Interviewer: The target is the ubiquitin 3 binding protein But2 C-terminal domain-containing protein from Sordariomycetidae.

Target sequence: MQFTTIVLSVLSAAAAVSAAPAQQQKRACEVKYPNALGFPINFHISKDATSNVPNDISFTIPANARGPCSLVYQFPVGTPITTTGNPALNIKALDGPATGSIVGTATFVADGQLHTINSFACRTTMGFELSIAGEAGSVNFSEVQGTGLWMTYNC

Starting binder: QPPKYDNPLYFFRMFMKKRGVEVTPEMRELFFEFLKEEPPKDYTEEGMNRYAEKMARRIREEMRRRQQ

This is the structural model for those sequences.
Amino acid sequence: MQFTTIVLSVLSAAAAVSAAPAQQQKRACEVKYPNALGFPINFHISKDATSNVPNDISFTIPANARGPCSLVYQFPVGTPITTTGNPALNIKALDGPATGSIVGTATFVADGQLHTINSFACRTTMGFELSIAGEAGSVNFSEVQGTGLWMTYNC
Amino acid sequence: QPPKYDNPLYFFRMFMKKRGVEVTPEMRELFFEFLKEEPPKDYTEEGMNRYAEKMARRIREEMRRRQQ
């Protein structure tokens, strides 16, 4: 097991009373990237009058992981995200107690900020379906480490 | 535009659904283990159909073996 030591307060804001810290971070949250990372993970999510094409993403979480397991996304500024129509996405759970339910929404933007879709009790396998929420639209991007979706745990 | 077949899990889930089988969490875990071992080489519709059929057989065999 690797321990990543992060100076806990450090230069954290002068204010120290900053509402943000940051954190505490003798350890950062652990990160789990999608199962197919390292192969083409190209998302082509679309919907129009005659077709509806969701895409899937899945994660394998260590059996000893402590919750919550949070689904997040981040697209660095300048990341190509090609969209048409209404690009808002529904995220549906494919397993666990919320199977079949929409567990979050997202509109991907390359703003460089970390966004949390939702948090869950950790399970060894966590699968999700991304689909166009509105009547028509498309979202296309490539998932790589550090760009796109991942899960955090052991925070 | 790349074909919609380059998201293998989604393709596999739809392939199985058309055949009356819902992909379970165990099947998903096995799918990704086998994907790492042997990725698709042909991302056309025909190639992905062959790949999905192969993966379905490998998964069924492994699940049967685990129940023994």
């Amino acid at each position: 097991m690797q321990f990543t030591t992060i100076v806990l307060s450090v230069l954290s804001a002068a204010a120290a009373v900053s509402a943000a810290p940051a954190q505490q971070q003798k350890r950062a949250c652990e990160v789990k990237y999608p199962n197919a990372l390292g192969f083409p993970i190209n998302f082509h999510i679309s919907k129009d009058a005659t077709s509806n094409v969701p895409n899937d993403i899945s994660f394998t979480i260590p059996a000893n992981a402590r919750g919550p397991c949070s689904l997040v996304y981040q697209f660095p500024v300048g990341t190509p995200i090609t969209t048409t129509g209404n690009p808002a996405l529904n995220i549906k759970a494919l397993d666990g107690p919320a199977t079949g339910s929409i567990v979050g929404t997202a509109t991907f933007v390359a703003d460089g900020q970390l966004h949390t879709i939702n948090s869950f009790a950790c399970r060894t396998t966590m699968g999700f379906e991304l689909s166009i929420a509105g009547e028509a639209g498309s979202v296309n991007f490539s998932e790589v480490q550090g760009t796109g979706l991942w899960m955090t745990y052991n925070c | 535009q790349p074909p919609k077949y380059d998201n293998p899990l989604y393709f596999f889930r739809m392939f199985m659904k058309k055949r009356g089988v819902e992909v379970t969490p165990e099947m998903r875990e096995l799918f990704f283990e086998f994907l790492k071992e042997e990725p698709p080489k042909d991302y056309t519709e025909e190639g992905m159909n062959r790949y999905a059929e192969k993966m379905a057989r490998r998964i069924r065999e492994e699940m049967r073996r685990r129940q023994q």

Designer: Every structure and change in binding described here is a prediction, not a measurement.

Interviewer: Are K to E at position 4 and D to I at position 6 expected to increase the binder's affinity?

Designer: No, a decrease is expected. In a binder loop, K4 rests on target V53 and D6 hydrogen-bonds to target N42. Isoleucine's side chain cannot make that bond, but the variant has no reliable pose to confirm a cause. The start remains the incumbent.

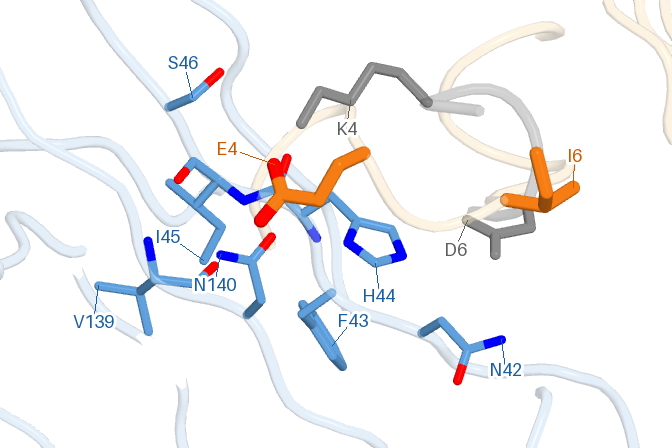
K to E at position 4 and D to I at position 6, overlaid on the incumbent's pose near target N42 and H44, with old side chains gray, new ones orange and target residues blue. Only one of the repeated predictions is pictured each time, with dashes for its possible hydrogen bonds; the description keeps to bonds found in a majority of the models.

Interviewer: Does K to G at position 4, D to N at 6 and Y to F at 10 outperform the incumbent?

Designer: No, it is predicted to underperform, and its placement is uncertain. Binder Y10, in helix 1, lies against target P54, N55 and D56. Losing its hydroxyl could matter, as could glycine loosening the loop.

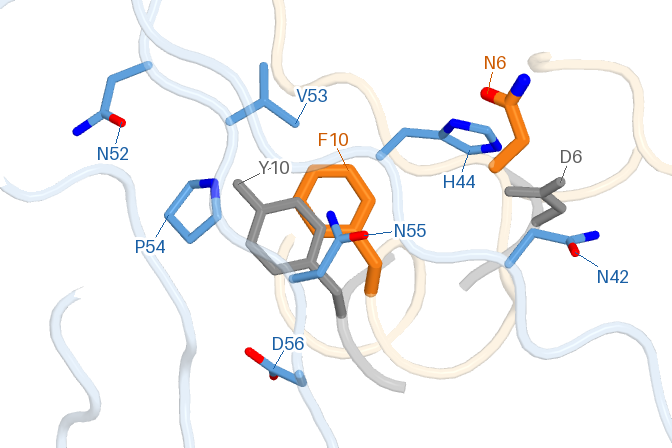
D to N at position 6 and Y to F at 10, overlaid near target N42 and P54 to D56.

Interviewer: Briefly, what is the effect of L to F at position 9 with R to A at 28?

Designer: It is expected to diminish binding. Binder L9 touches target D56, and R28 in helix 2 forms a salt bridge with target D95. Alanine cannot pair with that charge, a plausible cost, though no dependable pose emerges.

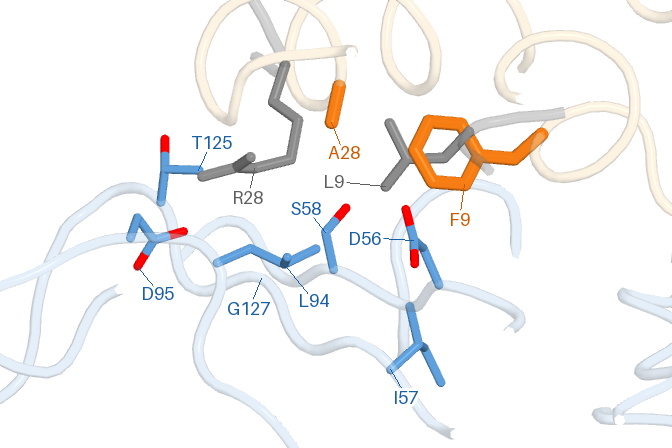
L to F at position 9 and R to A at 28, near target D56 and D95.

Interviewer: Predict how K to A at position 4 and F to L at 32 affect complex formation.

Designer: It is predicted to be disfavoured. The binder's F32 ring spreads over target N35, A36 and S58. Leucine may cover them less well, and alanine offers target V53 less surface, but the new contacts are unresolved.

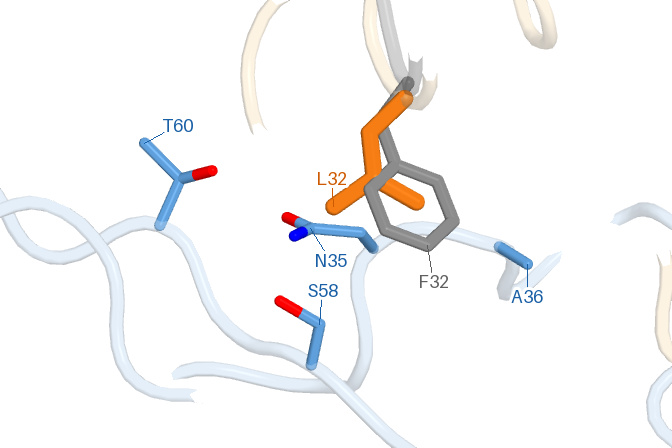
F to L at position 32, overlaid near target N35, A36 and S58.

Interviewer: I'm tempted to drop N to R at position 7, R to M at 13 and E to I at 29. Would I miss a better binder?

Designer: No, drop it; predicted binding declines, with no settled pose. Binder N7 hydrogen-bonds to the backbone of target D56, R13 forms salt bridges with target D56 and E129, and E29 only grazes target T125. Uncharged methionine would forfeit those bridges, and arginine may be too long at 7.

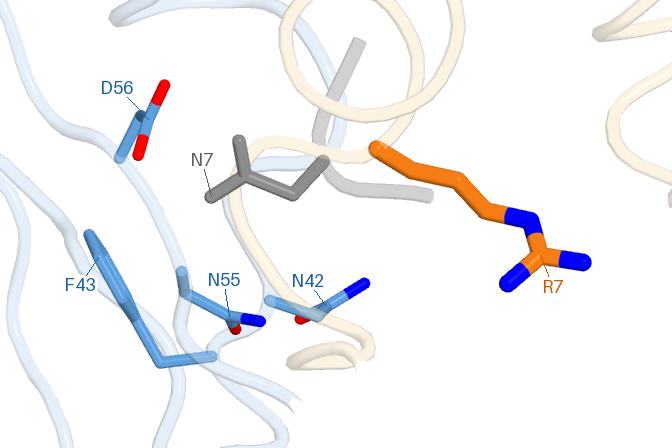
N to R at position 7, overlaid near target N55 and D56.

Interviewer: Should P to Q at position 25 and Y to H at 43 raise affinity?

Designer: No, lower affinity is expected. Binder P25, in helix 2, sits against target T125, while the loop residue Y43 just brushes target P40. Proline's compact, rigid ring may suit that spot, but the variant cannot be placed reliably.

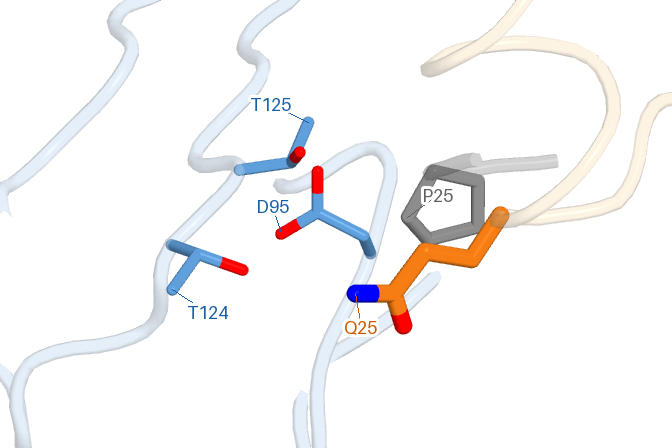
P to Q at position 25, near target D95, T124 and T125.

Interviewer: Does P to A at position 8 with P to S at 25 beat the incumbent?

Designer: No, it is predicted to fall behind, again without a clear pose. Binder P8, in helix 1, has no lasting target contact, whereas P25 has target T125. Removing both prolines could make the backbone floppier.

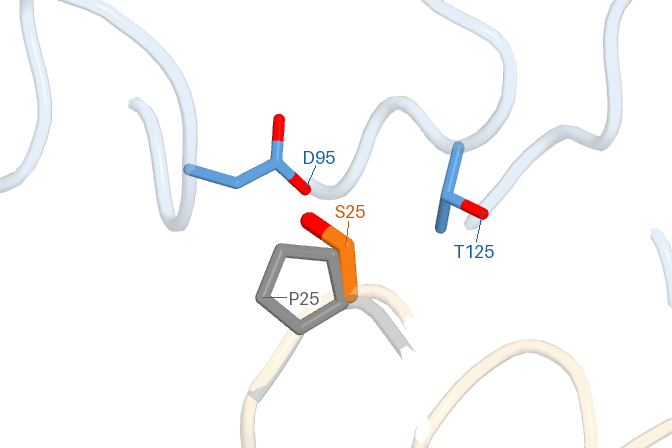
P to S at position 25, overlaid near target D95 and T125.

Interviewer: In short, what do K to S at position 4 and D to L at 6 do?

Designer: They are expected to weaken binding. Serine has less reach toward target V53, and leucine cannot hydrogen-bond to target N42. With the pose uncertain, these remain inferences.

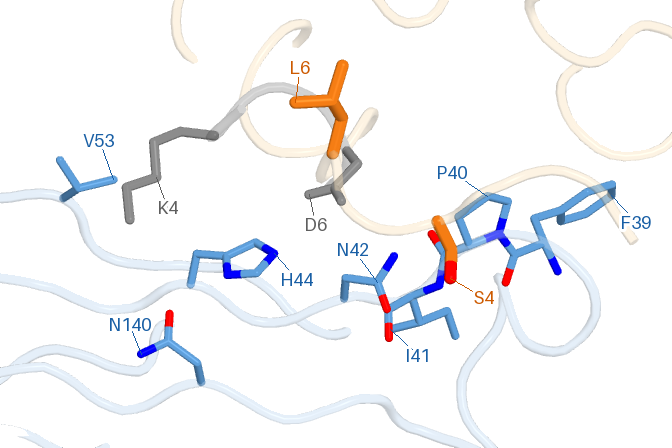
K to S at position 4 and D to L at 6, overlaid near target N42, H44 and V53.

Interviewer: Predict the outcome of L to V at position 9, E to K at 29 and F to M at 32.

Designer: Complex formation is predicted to be disfavoured, with no trustworthy arrangement. These replacements shorten the side chain against target D56, reverse a charge near target T125 and remove the ring over target A36. Any could contribute.

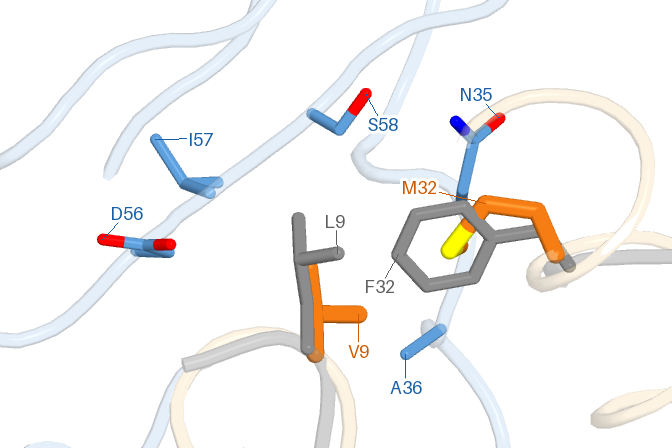
L to V at position 9 and F to M at 32, overlaid near target D56, N35 and A36.

Interviewer: Would dropping D to N at position 6 with L to V at 9 cost me a better binder?

Designer: No, predicted binding falls, and the pose is doubtful. Asparagine could still hydrogen-bond to target N42, so the old contacts offer no simple explanation. Valine's poorer fit to helices might contribute.

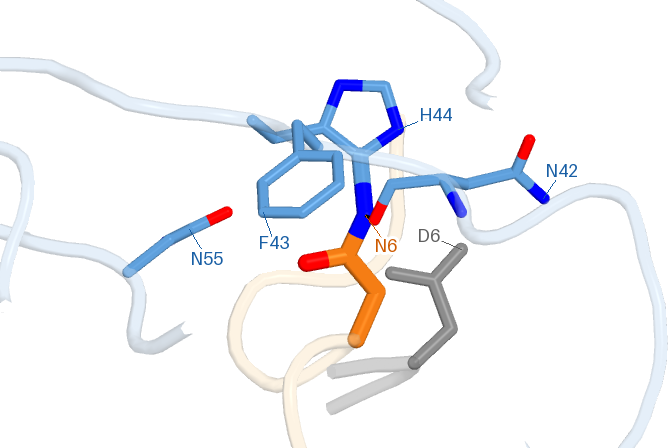
D to N at position 6, near target N42, H44 and N55.

Interviewer: Is higher affinity expected from R to P at position 28 and L to M at 35?

Designer: No, a decrease is expected. Proline cannot form the bridge to target D95 and may distort helix 2. Binder L35 leans on target F39, but whether methionine does too is unresolved.

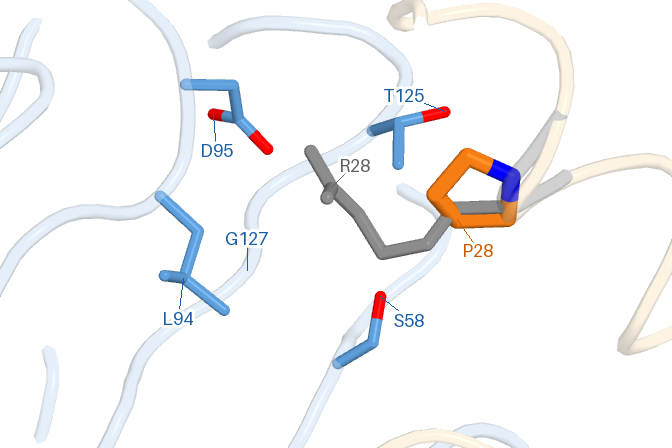
R to P at position 28, overlaid near target S58 and D95.

Interviewer: Does E to H at position 29 with P to R at 39 outperform the incumbent?

Designer: No, they are predicted to perform alike. Binder H29 skims target T125, as glutamate did, and also T60. In a binder loop, R39 reaches target F39, where proline had no stable contact. That added contact brings no evident gain, so the incumbent stays.

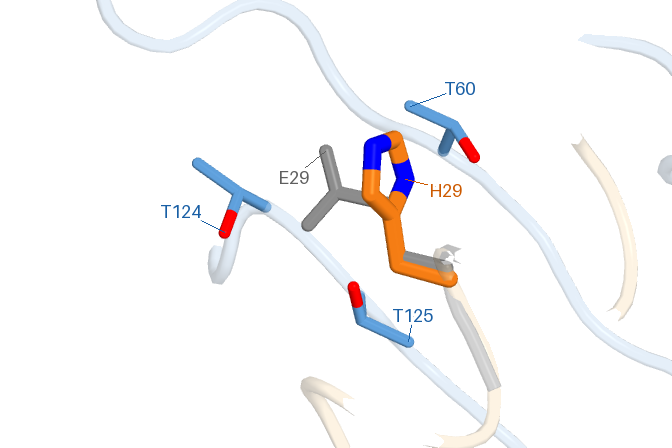
E to H at position 29, near target T60, T124 and T125.

Interviewer: What is the short answer on D to S at position 6 with F to W at 15?

Designer: It is expected to enhance binding greatly, and becomes the incumbent. The contacts don't explain why. Binder S6 gives up the hydrogen bond and only brushes target N42 and H44, while position 15, in helix 1, has no persistent target contact either way. A small neutral residue may seat the loop better, or tryptophan may steady the fold.

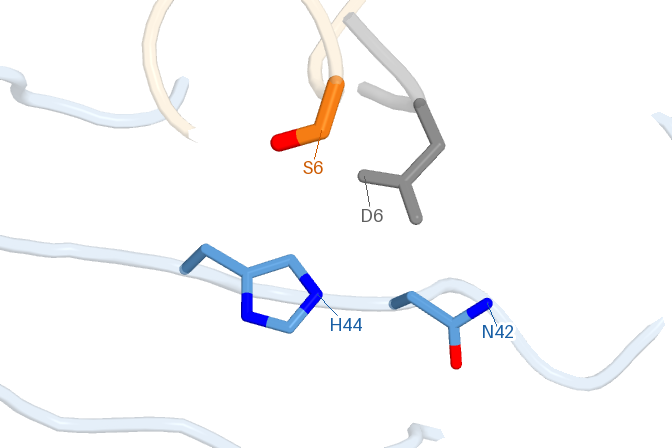
D to S at position 6, near target N42 and H44.

Interviewer: Predict what L to E at position 9 and F to M at 32 do to the complex.

Designer: Its formation is predicted to be strongly disfavoured, with no reliable pose. Glutamate would put a negative charge beside target D56, inviting repulsion, and methionine lacks the broad ring that covers target N35 and A36.

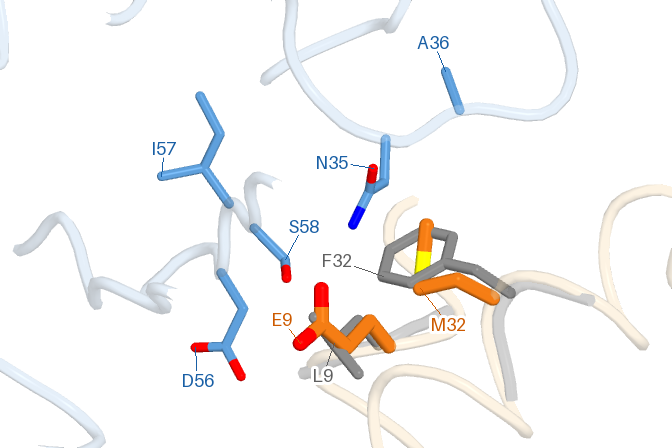
L to E at position 9 and F to M at 32, overlaid near target D56, N35 and A36.

Interviewer: I'm tempted to skip L to G at position 35, K to L at 36 and K to R at 54. Would I miss anything?

Designer: Yes, keep it; predicted binding is far better, making this the incumbent. Binder L35, which by now rests on target L37, shrinks to a glycine that scarcely reaches it. Binder L36 presses against L37, which lysine only grazed. Binder P8 and F31 also gain L37, and S6 settles on target H44, while binder P39 loses L37 and R28 loses its packing against target S58. Position 54, in helix 3, stays off the interface. Glycine may make room for a hydrophobic cluster around L37, though no replacement is isolated.

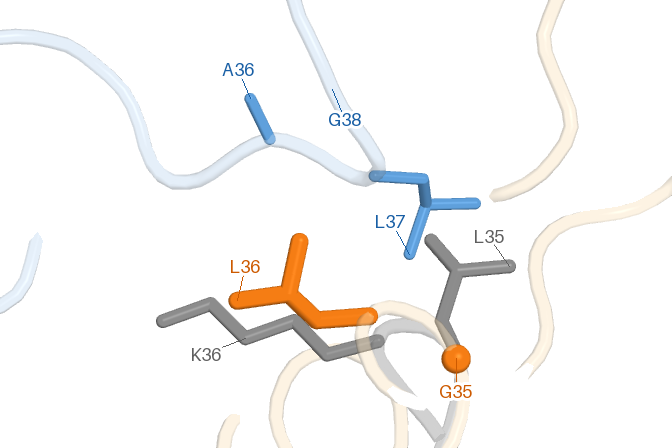
L to G at position 35 and K to L at 36, near target A36, L37 and G38.

Interviewer: Are K to L at position 4, E to Q at 29 and F to V at 32 expected to increase affinity?

Designer: No, a decrease is expected. Binder L4 keeps target V53, and Q29 retains glutamate's hydrogen bond to target T125 while adding T60. But binder V32 holds only target N35, losing A36, L37 and S58. Elsewhere, binder L9 gains target I57 and S6 loses target H44. The missing ring is a likely cost.

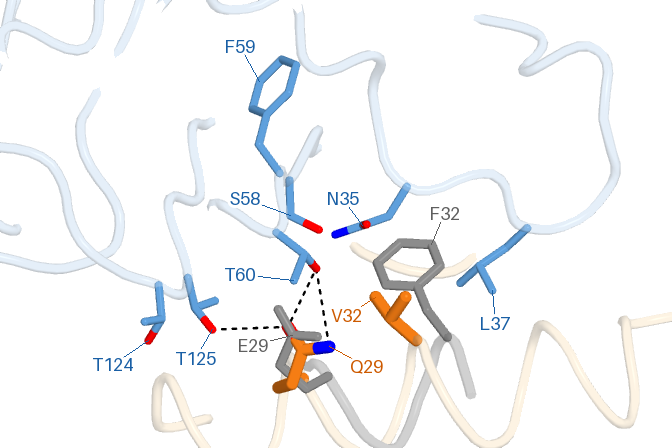
E to Q at position 29 and F to V at 32, near target T60, T125, N35 and L37.

Interviewer: Does R to Y at position 13 with F to I at 31 outperform the incumbent?

Designer: No, it is predicted to do far worse, and cannot be placed confidently. Binder R13 touches target L94 as well as bridging D56 and E129, and tyrosine lacks the charge for those bridges. Isoleucine may also fit target L37 less well than binder F31 does.

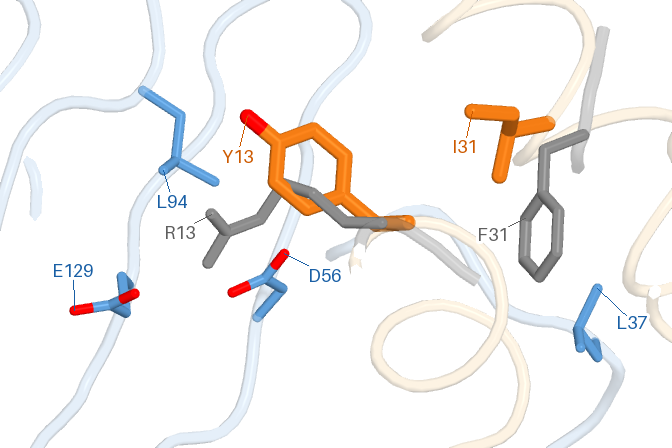
R to Y at position 13 and F to I at 31, overlaid near target D56, E129 and L37.

Interviewer: In brief, what about P to R at position 2, N to D at 7 and P to I at 40?

Designer: They are expected to diminish binding sharply, leaving the pose unresolved. In the incumbent's loops, P2 has no regular target contact, N7 bonds to the backbone of target D56, and P40 touches target L37. Aspartate lacks asparagine's side-chain hydrogen-bond donor and may repel D56, though the lost prolines could matter too.

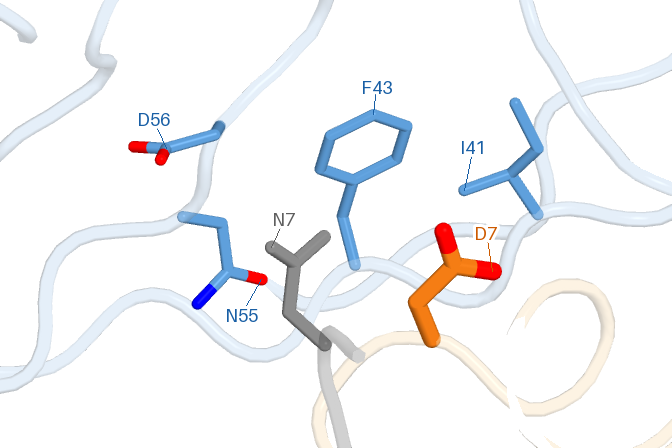
N to D at position 7, near target N55 and D56.

Interviewer: Predict the outcome of K to E at position 4 with R to Q at 60.

Designer: Complex formation is predicted to be essentially unaffected, so the incumbent stays. Binder E4 rests on target V53 as lysine did, suggesting that charge matters little there. Position 60, in helix 3, holds no target contact before or after.

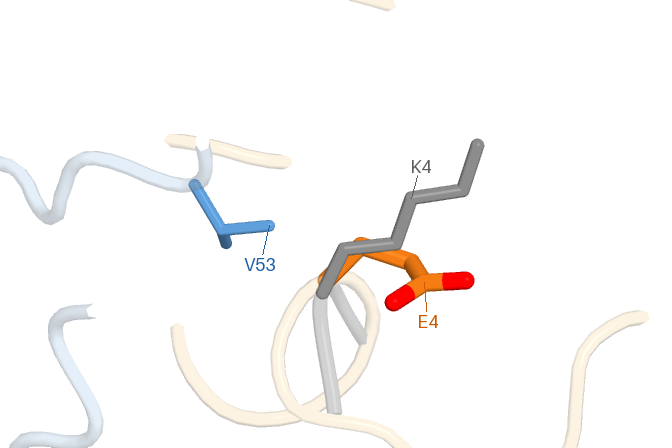
K to E at position 4, beside target V53.

Interviewer: Which design is best overall?

Designer: The one carrying D to S at position 6, F to W at 15, L to G at 35, K to L at 36 and K to R at 54. It is predicted to bind far better than the start, with a confidently modelled interface.

Final binder: QPPKYSNPLYFFRMWMKKRGVEVTPEMRELFFEFGLEEPPKDYTEEGMNRYAERMARRIREEMRRRQQ

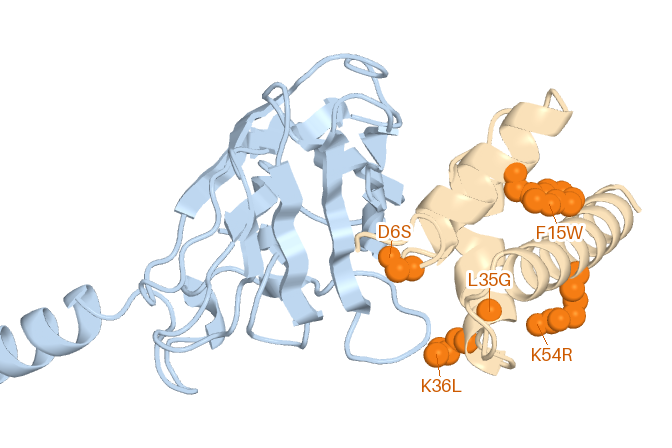
The final complex, with the target pale blue, the binder pale orange and side chains that differ from the start as orange spheres.

Interviewer: What does this target want from a binder?

Designer: The predictions favor hydrophobic side chains around target L37, supplied by binder P8, F31, F32, L36 and P40, with a ring at 32 and glycine at 35. They favor arginines facing the target's acids: binder R13 at D56 and E129, and R28 at D95. Binder N7, L9 and Y10 provide neutral cover along target P54 to D56, P25 and a polar residue at 29 meet target T125, and a small S6 fits against target H44. Position 4 appears to tolerate either charge.

Every step changes several residues, so these preferences are inferred. They argue against putting acids at binder positions 7 or 9, removing the arginines at 13 or 28, shrinking F32, or placing bulky hydrophobic residues at 6.